# Antibody Fv design against a Streptosporangiales acyl carrier protein

Target, acyl carrier protein from Streptosporangiales (possibly one domain of it): MAEPRLTYEELAEIVARCTGVTVEPAALEPPTVRFEELDVDSLGVLSIVAELERRHRLVLGPDAEDTTTPRELLNLVNDLAANGE

Starting Fv (each chain numbered sequentially; H: marks heavy-chain residues, L: light-chain residues, and target residues have no prefix): VH: EVQLQESGPSLVKPSQTLSLTCSVTGDSITRGHWSWIRKFPGNKLEYMGYISAEGDTYYHPSLKSRISITRDTSKNQYYLQLNSVTTEDTATYYCASWMGKVWGAGTTVTVSS VL: DIVLTQSPATLSVTPGDSVSLSCRASQSISENLHWYQQKSHESPRLLIKYAVSSLSGIPSRFSGSGSGTDFTLSINSVETEDFGMYFCQQTETNSRTFGGGTKLEIK

Predicted complex (target, then binder):
Amino acid sequence: MAEPRLTYEELAEIVARCTGVTVEPAALEPPTVRFEELDVDSLGVLSIVAELERRHRLVLGPDAEDTTTPRELLNLVNDLAANGE
Amino acid sequence: EVQLQESGPSLVKPSQTLSLTCSVTGDSITRGHWSWIRKFPGNKLEYMGYISAEGDTYYHPSLKSRISITRDTSKNQYYLQLNSVTTEDTATYYCASWMGKVWGAGTTVTVSS
Amino acid sequence: DIVLTQSPATLSVTPGDSVSLSCRASQSISENLHWYQQKSHESPRLLIKYAVSSLSGIPSRFSGSGSGTDFTLSINSVETEDFGMYFCQQTETNSRTFGGGTKLEIK
């Protein structure tokens, strides 16, 4: 099994870069924490998705744009990276 | 909103090739990854394979010698071919987005002489 | 391959009961487990992805839990519209295997 390509540390960096919201990586891990609770709106999520597609060379599509939690998005990115080979 | 619709024959004879079309509306098939899944009598689901946004394919090992998934991006369609069918291939066939958020209505195919 | 064993095969309940459906993987699949509902004459409906993440529009009475090999779909206060088949699916491997299903039926 390949190592996870996206970590919560990297995701926190991307959130900060794309939205200006600074969060600790651990704050992104709970399954119940939604992007909106972190002051990341739908445009913020689109920006994060675009950056992930660029960094990881993936087509994430509408499924990623519809995610509501950072954990959901991280799992999707790593799922596609492992299976899309 | 993305929608998927299967089309093709409802009856195929043993040893023939089953050919199905999935028509996708609401987005380009090059923006996503697309699956074929079937449901046998008795409520058993089998993941058959997918075609990626880039056009690469994956096939379930049990089907690998008989299955082909292709697409036509100009028609926004992708296709299933299953060769050398037997009565055990009788099922309802679904096209679906790779993450399973969107499914077609399904098409029942009977393999019978 | 990865085998997903769903139990029980059939679960008979009265509306208002709370229930748990089990999915056990033959090896660790991390969080790569998804839950579907399929009612008669309908296509499968994705309820929960990545073990715990509910899709938009899914009633809050549905929740998922687990990781590794043991996963649970919980339904608090079953409603009449919830009767039907429930399937788990793993996506740790490209086989993307489904479990055998649990039928939720009225007692």
């Amino acid at each position: 099994m390949a190592e996870p390509r996206l970590t919560y540390e990297e995701l926190a960096e991307i959130v900060a870069r794309c939205t200006g919201v600074t969060v600790e990586p651990a704050a992104l891990e709970p399954p119940t924490v939604r992007f909106e609770e972190l002051d990341v709106d739908s445009l913020g999520v689109l920006s994060i998705v675009a950056e992930l597609e660029r960094r990881h060379r993936l087509v994430l599509g509408p499924d990623a744009e519809d995610t509501t939690t950072p954990r959901e998005l991280l799992n999707l990115v790593n799922d596609l990276a492992a299976n899309g080979e | 909103e993305v929608q998927l619709q299967e089309s093709g024959p409802s009856l195929v004879k043993p040893s023939q090739t089953l050919s199905l079309t999935c028509s996708v509306t609401g987005d380009s098939i090059t923006r996503g990854h697309w699956s074929w899944i079937r449901k046998f009598p008795g409520n058993k689901l089998e993941y058959m394979g997918y075609i990626s946004a880039e056009g690469d394919t994956y096939y379930h090992p049990s089907l690998k010698s008989r299955i082909s998934i292709t697409r036509d991006t100009s028609k926004n369609q992708y296709y299933l071919q299953l060769n050398s069918v037997t009565t055990e291939d009788t099922a309802t066939y679904y096209c679906a987005s790779w993450m399973g958020k969107v499914w077609g209505a399904g098409t029942t195919v009977t393999v019978s002489s | 391959d990865i085998v997903l064993t769903q139990s029980p095969a059939t679960l008979s309940v009265t509306p208002g009961d709370s229930v748990s459906l089990s999915c056990r993987a033959s090896q660790s699949i991390s969080e790569n487990l998804h839950w579907y509902q399929q009612k008669s004459h309908e296509s499968p409906r994705l309820l929960i992805k990545y073990a715990v993440s509910s899709l938009s529009g899914i009633p809050s009475r549905f929740s998922g839990s687990g990781s590794g090999t043991d996963f649970t779909l919980s339904i608090n206060s079953v409603e009449t519209e919830d009767f039907g088949m429930y399937f788990c699916q793993q996506t740790e491997t490209n086989s993307r295997t489904f479990g055998g299903g649990t039928k939720l039926e009225i007692k």

All structures and binding effects here are model predictions, and experiments could show otherwise.

## 1. L:K49Y, L:T91Y and L:E92S

The starting Fv is the first template, the best design so far. Its framework residue L:K49 forms a salt bridge with E72. In CDR-L3, L:T91 hydrogen-bonds to D79 and, through its backbone, to N83, while L:E92 rests against M1.

With these substitutions, binding is expected to fall sharply relative to the template. The mutant cannot be placed reliably on the target, so its contacts are unknown. Two new aromatic rings may crowd the interface, but no single substitution can be blamed.

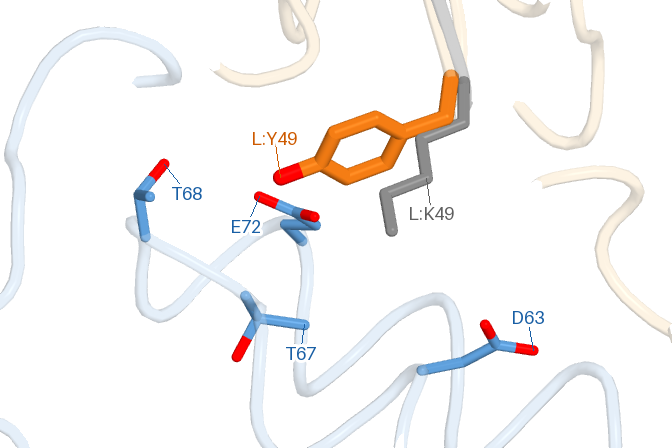
L:K49Y, overlaid on the template's pose near D63, T67, T68 and E72, with the old side chain gray, the new one orange and target residues blue. Here and below, any dashes link polar atoms that lie close in one sampled model; the text goes by what most predictions agree on, which may be fewer bonds.

## 2. H:D27N and L:S53A

H:D27 in CDR-H1 only grazes P62, and L:S53 in CDR-L2 lies against E72.

Predicted affinity stays at about the template's level, and the template is unchanged. Both new residues keep the old contacts, which suggests that neither the charge nor the hydroxyl matters much. Elsewhere, H:R31 gains a salt bridge with E53, and H:S97 and the H:M99 backbone gain hydrogen bonds to D63, without evident benefit.

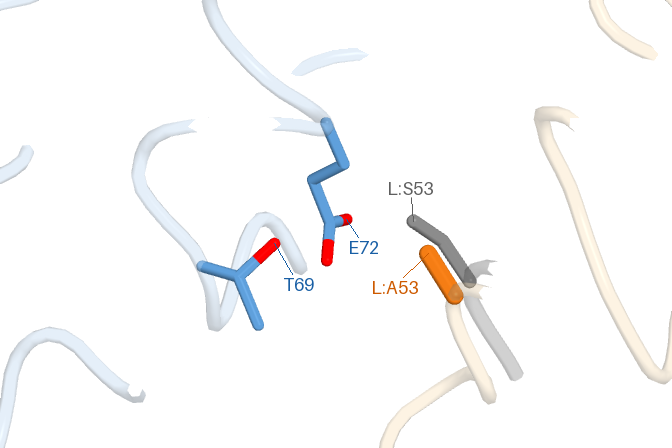
L:S53A beside T69 and E72.

## 3. H:E54R and H:K101N

H:E54 in CDR-H2 makes marginal contact with V59. H:K101 in CDR-H3 forms a salt bridge with D66.

After these substitutions, the Fv is predicted to hold the target more tightly, and this mutant becomes the template. H:N101 sits against D63 and hydrogen-bonds to it, while H:Y50 and H:W98 gain contact with G84. H:R54 lands near the like-charged R57, which would normally be unfavorable. Closer packing may contribute, but the contacts do not clearly explain the gain.

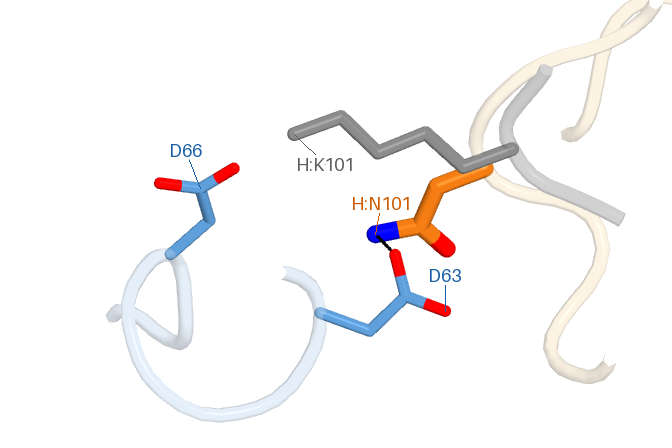
H:K101N with D63 and D66.

## 4. L:T91V

L:T91 hydrogen-bonds to D79 and uses its backbone to bond to N83.

The predicted binding outlook is positive, and L:V91 enters the template. Valine has threonine's shape with a methyl in place of the hydroxyl. It nestles against D79 and keeps the backbone bond to N83. L:V52 gains contact with R71, while H:N101 loses its packing against D63. The hydroxyl is apparently dispensable, perhaps because L:Y50 already offers D79 a hydrogen bond.

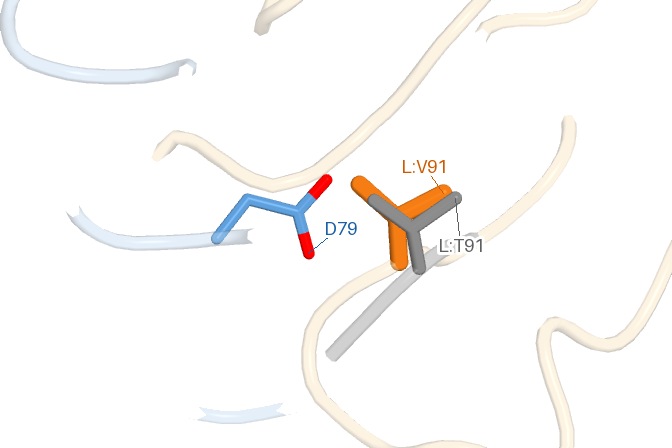
L:T91V next to D79.

## 5. H:N101R and L:V91A

H:N101 hydrogen-bonds to D63. L:V91 touches D79 and makes the backbone bond to N83.

Versus the template, this mutant is predicted to bind about equally well, so it is not adopted. H:R101 forms a salt bridge with D63, and L:A91 keeps the backbone bond but no longer reaches D79. Either both substitutions are nearly neutral or one offsets the other.

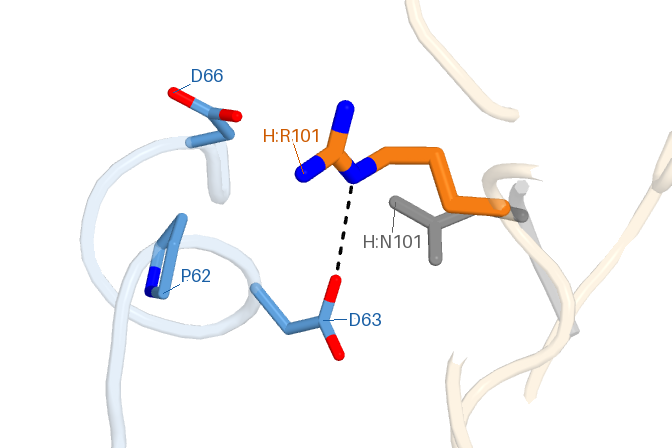
H:N101R with P62, D63 and D66.

## 6. L:Y50Q

L:Y50 in CDR-L2 lies across the helical residues N75, L76 and D79 and hydrogen-bonds to D79.

With glutamine here, binding is expected to drop steeply, and the template stands. No dependable binding mode emerges. Glutamine can hydrogen-bond, but it is flexible and lacks the broad, flat ring that probably seats this loop on the helix.

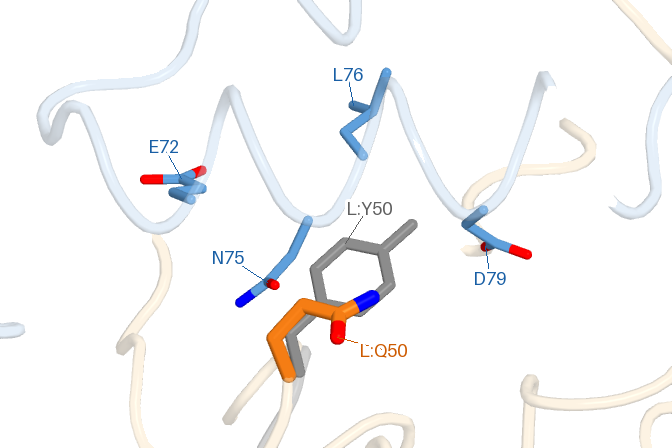
L:Y50Q, overlaid on the template's pose with E72, N75, L76 and D79.

## 7. H:R54M and H:D56Y

Both positions are in CDR-H2. H:R54 brushes R57, L58 and V59, and H:D56 is just within reach of E85.

Predicted affinity is lower than the template's, so both substitutions are dropped. H:M54 makes no lasting contact, while H:Y56 leans on E85. Removing the charge near R57 and adding a ring does not pay off here. Arginine may suit this acidic protein better overall, though the two effects cannot be separated.

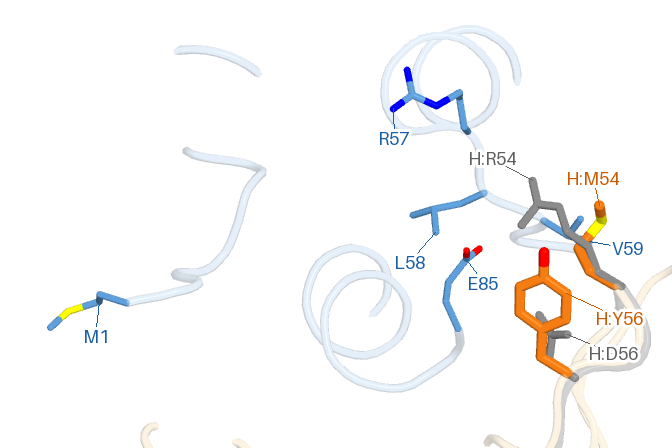
H:R54M and H:D56Y with M1, R57, L58, V59 and E85.

## 8. H:W98I

H:W98 in CDR-H3 covers D79, L80 and N83 toward the end of the target's last helix.

After H:W98I, the Fv is predicted to hold on about as tightly as the template, which keeps its tryptophan. H:I98 only skims L80, and L:E92 loses a backbone hydrogen bond to N83. The contacts do not explain why these losses cost so little, but the result warns that a broad contact need not be an essential one.

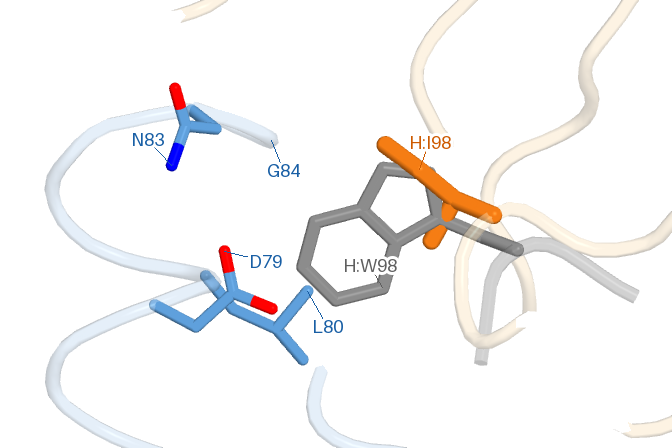
H:W98I with D79, L80, N83 and G84.

## 9. L:Y50L

The template's L:Y50 spans N75, L76 and D79, with a hydrogen bond to D79.

The predicted outlook for leucine is strongly negative, and tyrosine stays. As with glutamine, the complex has no convincing arrangement. Neither a polar nor a purely hydrophobic side chain substitutes, so the site probably needs tyrosine's ring, possibly together with its hydroxyl.

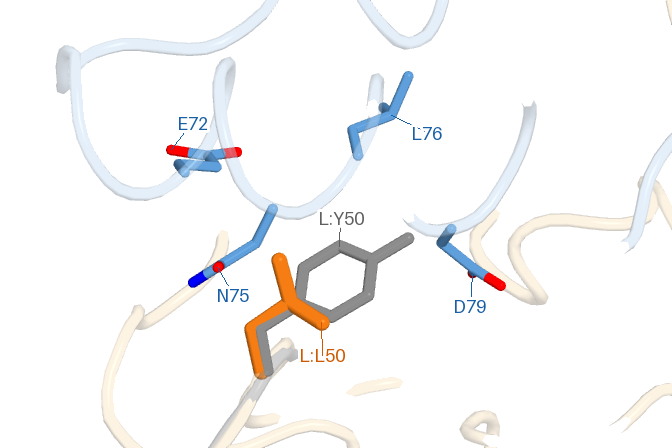
L:Y50L, overlaid on the template's pose with E72, N75, L76 and D79.

## 10. H:M99V and L:E92R

H:M99 in CDR-H3 contacts D63 and L76. In this template, L:E92 bonds to N83 through its backbone.

Versus the template, this mutant is predicted to bind better, and both substitutions are carried forward. H:V99 keeps D63 but gives up L76, L:R92 keeps the backbone bond, and H:R31 gains contact with P62. The charge reversal may suit the acidic target, and valine may stiffen its loop, but neither is tested alone.

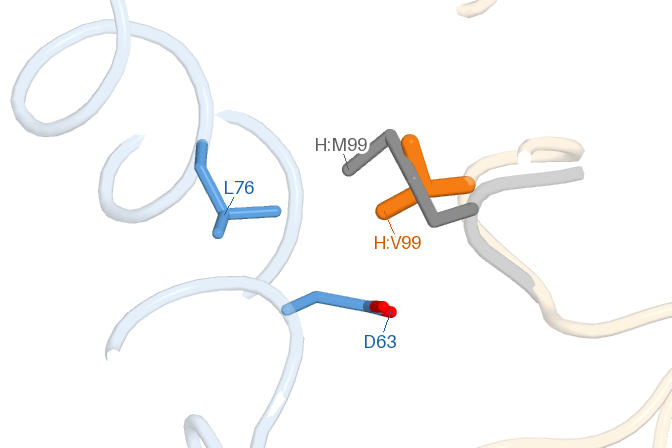
H:M99V with D63 and L76.

## 11. H:H33W and H:W34L

In CDR-H1, H:H33 rests against L80, whereas H:W34 has no regular contact with the target.

With this pair, binding is expected to decrease, and the template is kept. H:W33 reaches L80, N83 and G84, and H:L34 stays clear of the target. However, H:Y50 and H:W98 lose G84, and L:V91 loses its backbone bond to N83. The larger ring may gain its contacts by displacing those of its neighbors.

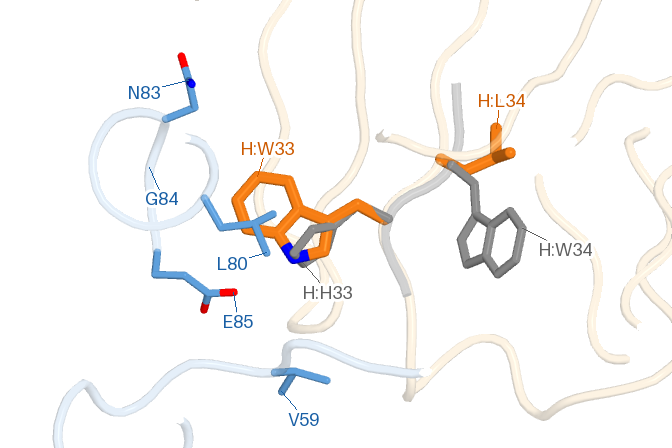
H:H33W and H:W34L with V59, L80, N83, G84 and E85.

## 12. H:Y50R and L:R96S

H:Y50 in CDR-H2 hydrogen-bonds to the N83 backbone and touches G84. L:R96 in CDR-L3 forms a salt bridge with D79.

Predicted affinity falls far below the template's, and the mutant is discarded. The Fv adopts a different pose, in which H:R50 hydrogen-bonds to S42 and lies against L43, while L:S96 has no stable partner. Removing both anchors on the last helix probably undoes the original binding mode.

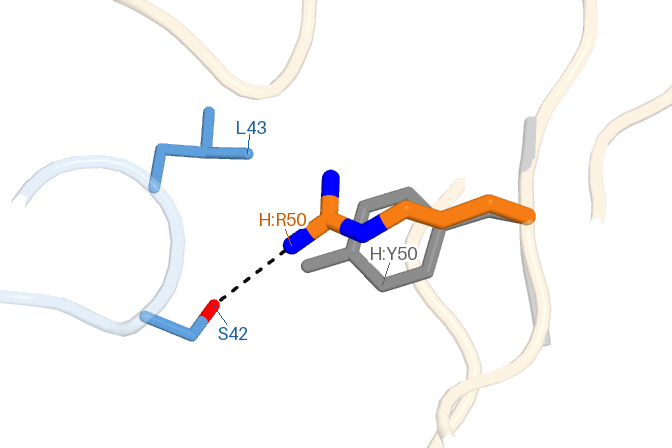
H:Y50R with S42 and L43, with the template overlaid on the mutant's pose.

## 13. H:R31K and L:R96W

H:R31 in CDR-H1 touches P62 and forms a salt bridge with E65. L:R96 pairs with D79.

After these substitutions, the Fv is predicted to hold the target much more loosely, so both arginines stay. The mutant has no trustworthy pose. Lysine preserves the charge at H:31, whereas tryptophan removes it at L:96 and adds bulk. Together with mutant 12, this points to the D79 salt bridge, although L:R96 is not changed alone in either.

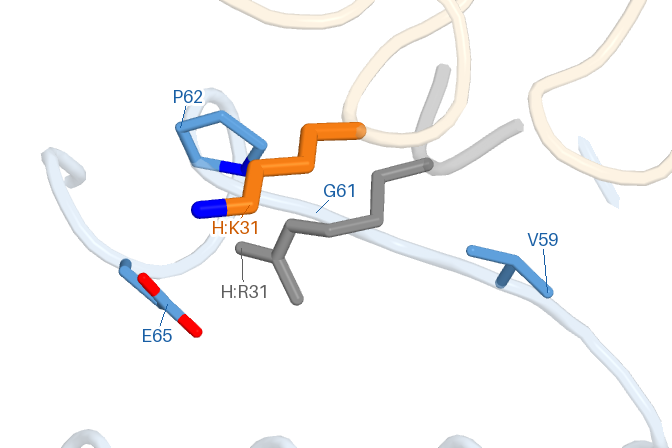
H:R31K with V59, G61, P62 and E65.

## 14. H:D27T and H:N101T

H:D27 sits at the fringe of P62, and H:N101 hydrogen-bonds to D63.

The predicted outlook is neutral, leaving the template as it is. H:T101 keeps the bond to D63, and H:T27 has no persistent contact. H:R31 loses P62, and H:R54 loses a hydrogen bond to the R57 backbone. Threonine seems to serve D63 much as asparagine does, and H:27 again looks peripheral.

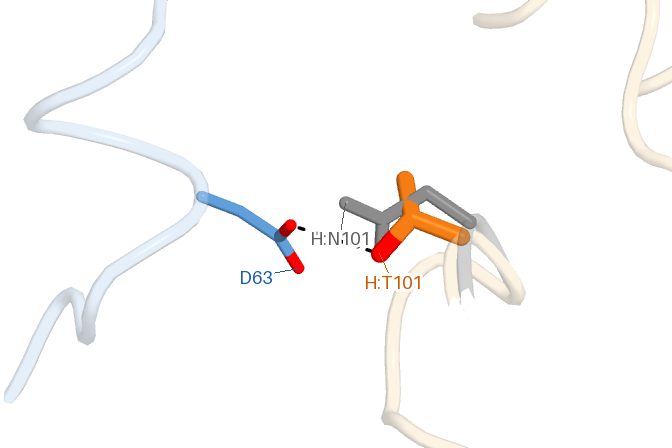
H:N101T beside D63.

## 15. H:N101K, L:K49N and L:N94T

H:N101 hydrogen-bonds to D63, and L:K49 forms a salt bridge with E72. L:N94 in CDR-L3 lies against N83 and bonds to it through its backbone.

Versus the template, this mutant is predicted to bind better, and it becomes the new template. H:K101 bonds to the D63 backbone and pairs with E72, rather than with D66 as it did at the start. L:N49 touches E72 and hydrogen-bonds to it. L:T94 keeps the N83 contact without the bond, and H:R31 loses P62.

The shorter, neutral L:N49 may free E72 for the heavy-chain lysine. That would explain how lysine can leave in one gain and return in another, but the substitutions are not separated.

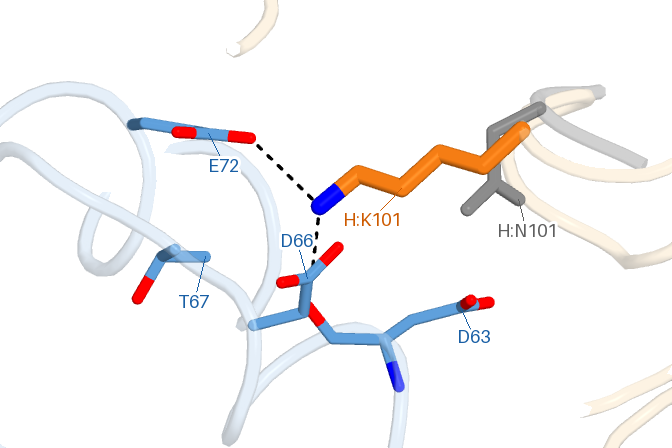
H:N101K with D63, D66, T67 and E72.

## 16. H:H33W and L:T94N

H:H33 now hydrogen-bonds to the V59 backbone as well as touching L80. L:T94 rests against N83.

With these substitutions, binding is expected to weaken, and neither is kept. H:W33 preserves both of histidine's interactions and adds G84, while L:N94 adds backbone-mediated hydrogen bonds with N83. The richer contacts do not explain the loss. Suspicion falls on H:W33, which is shared with mutant 11.

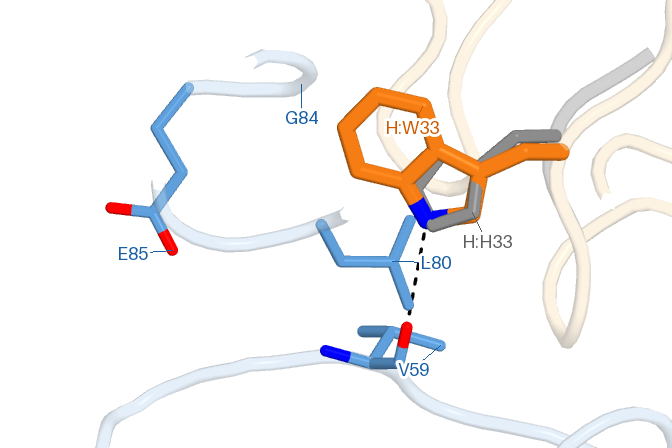
H:H33W with V59, L80, G84 and E85.

## 17. H:H33W

This mutant changes only H:H33, the partner of the V59 backbone and L80.

Predicted affinity is diminished, so histidine remains. H:W33 keeps the V59 bond and contacts L80, N83 and G84. Tryptophan alone is thus enough to cause a loss, and it probably contributes in mutants 11 and 16. The contacts show no obvious defect, though the ring may be too large to fit without strain.

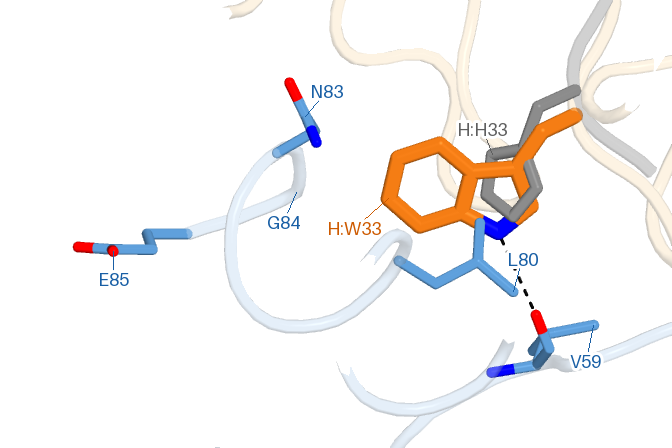
H:H33W with V59, L80, N83, G84 and E85.

## 18. H:W34L and L:T94N

H:W34 makes no consistent target contact, and L:T94 touches N83.

After these substitutions, the Fv is predicted to hold on about as tightly as the template, which is retained. H:L34 remains out of contact, and L:N94 regains the backbone bond to N83. Each substitution previously accompanied H:H33W, so this result further implicates the tryptophan. It also suggests that L:N94T contributes little to mutant 15.

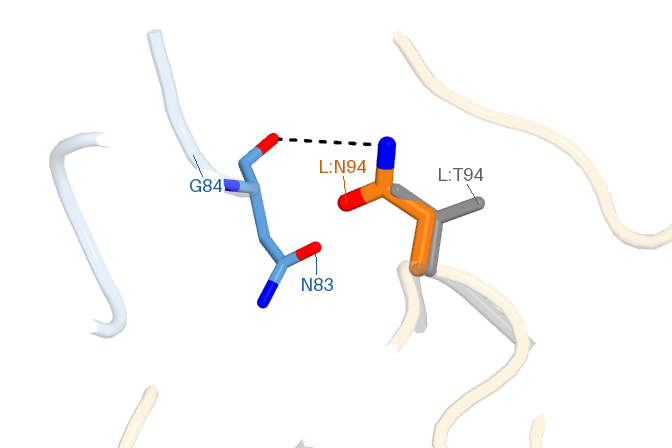
L:T94N with N83 and G84.

## The best design

Mutant 15 is the best overall and is predicted to bind far better than the starting Fv. It carries H:E54R, H:M99V, L:K49N, L:T91V, L:E92R and L:N94T, with H:101 back to lysine. In its confidently modelled interface, H:R54 forms a salt bridge with E85.

Final sequence: VH: EVQLQESGPSLVKPSQTLSLTCSVTGDSITRGHWSWIRKFPGNKLEYMGYISARGDTYYHPSLKSRISITRDTSKNQYYLQLNSVTTEDTATYYCASWVGKVWGAGTTVTVSS VL: DIVLTQSPATLSVTPGDSVSLSCRASQSISENLHWYQQKSHESPRLLINYAVSSLSGIPSRFSGSGSGTDFTLSINSVETEDFGMYFCQQVRTTSRTFGGGTKLEIK

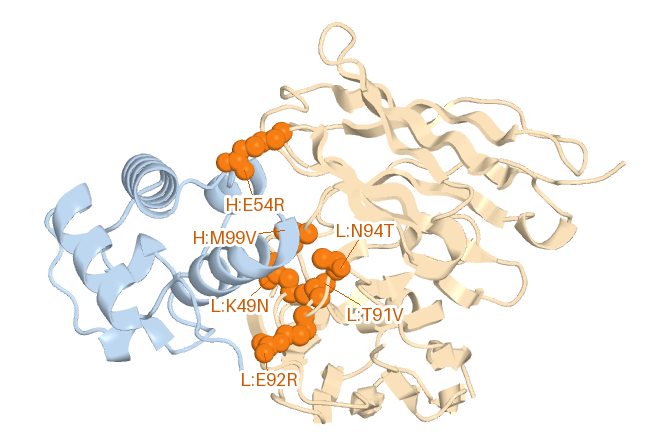
The final complex, with the target pale blue, the Fv pale orange and side chains that differ from the start as orange spheres.

## What the target wants

The predictions favor a binder centered on the helix running from R71 to G84. The clearest requirement is tyrosine at L:50, across N75, L76 and D79. L:R96 opposite D79 and H:Y50 at the N83 backbone also look worth preserving, though that evidence comes from paired substitutions. At L:91, a small nonpolar side chain is favored, with valine ahead of threonine.

Around this core, the best design meets the target's carboxylates with basic or polar groups: H:R31 at E65, H:R54 at E85, and H:K101 with L:N49 at E72. H:101 accepts several side chains that can hydrogen-bond or form a salt bridge with D63. H:27, H:98, L:53 and L:94 appear tolerant of the replacements tried.

The predictions argue against glutamine or leucine at L:50, tryptophan in place of H:H33, and combinations that remove L:R96 or put tyrosines at both L:49 and L:91. On this target, extra contacts alone are a poor guide to predicted affinity.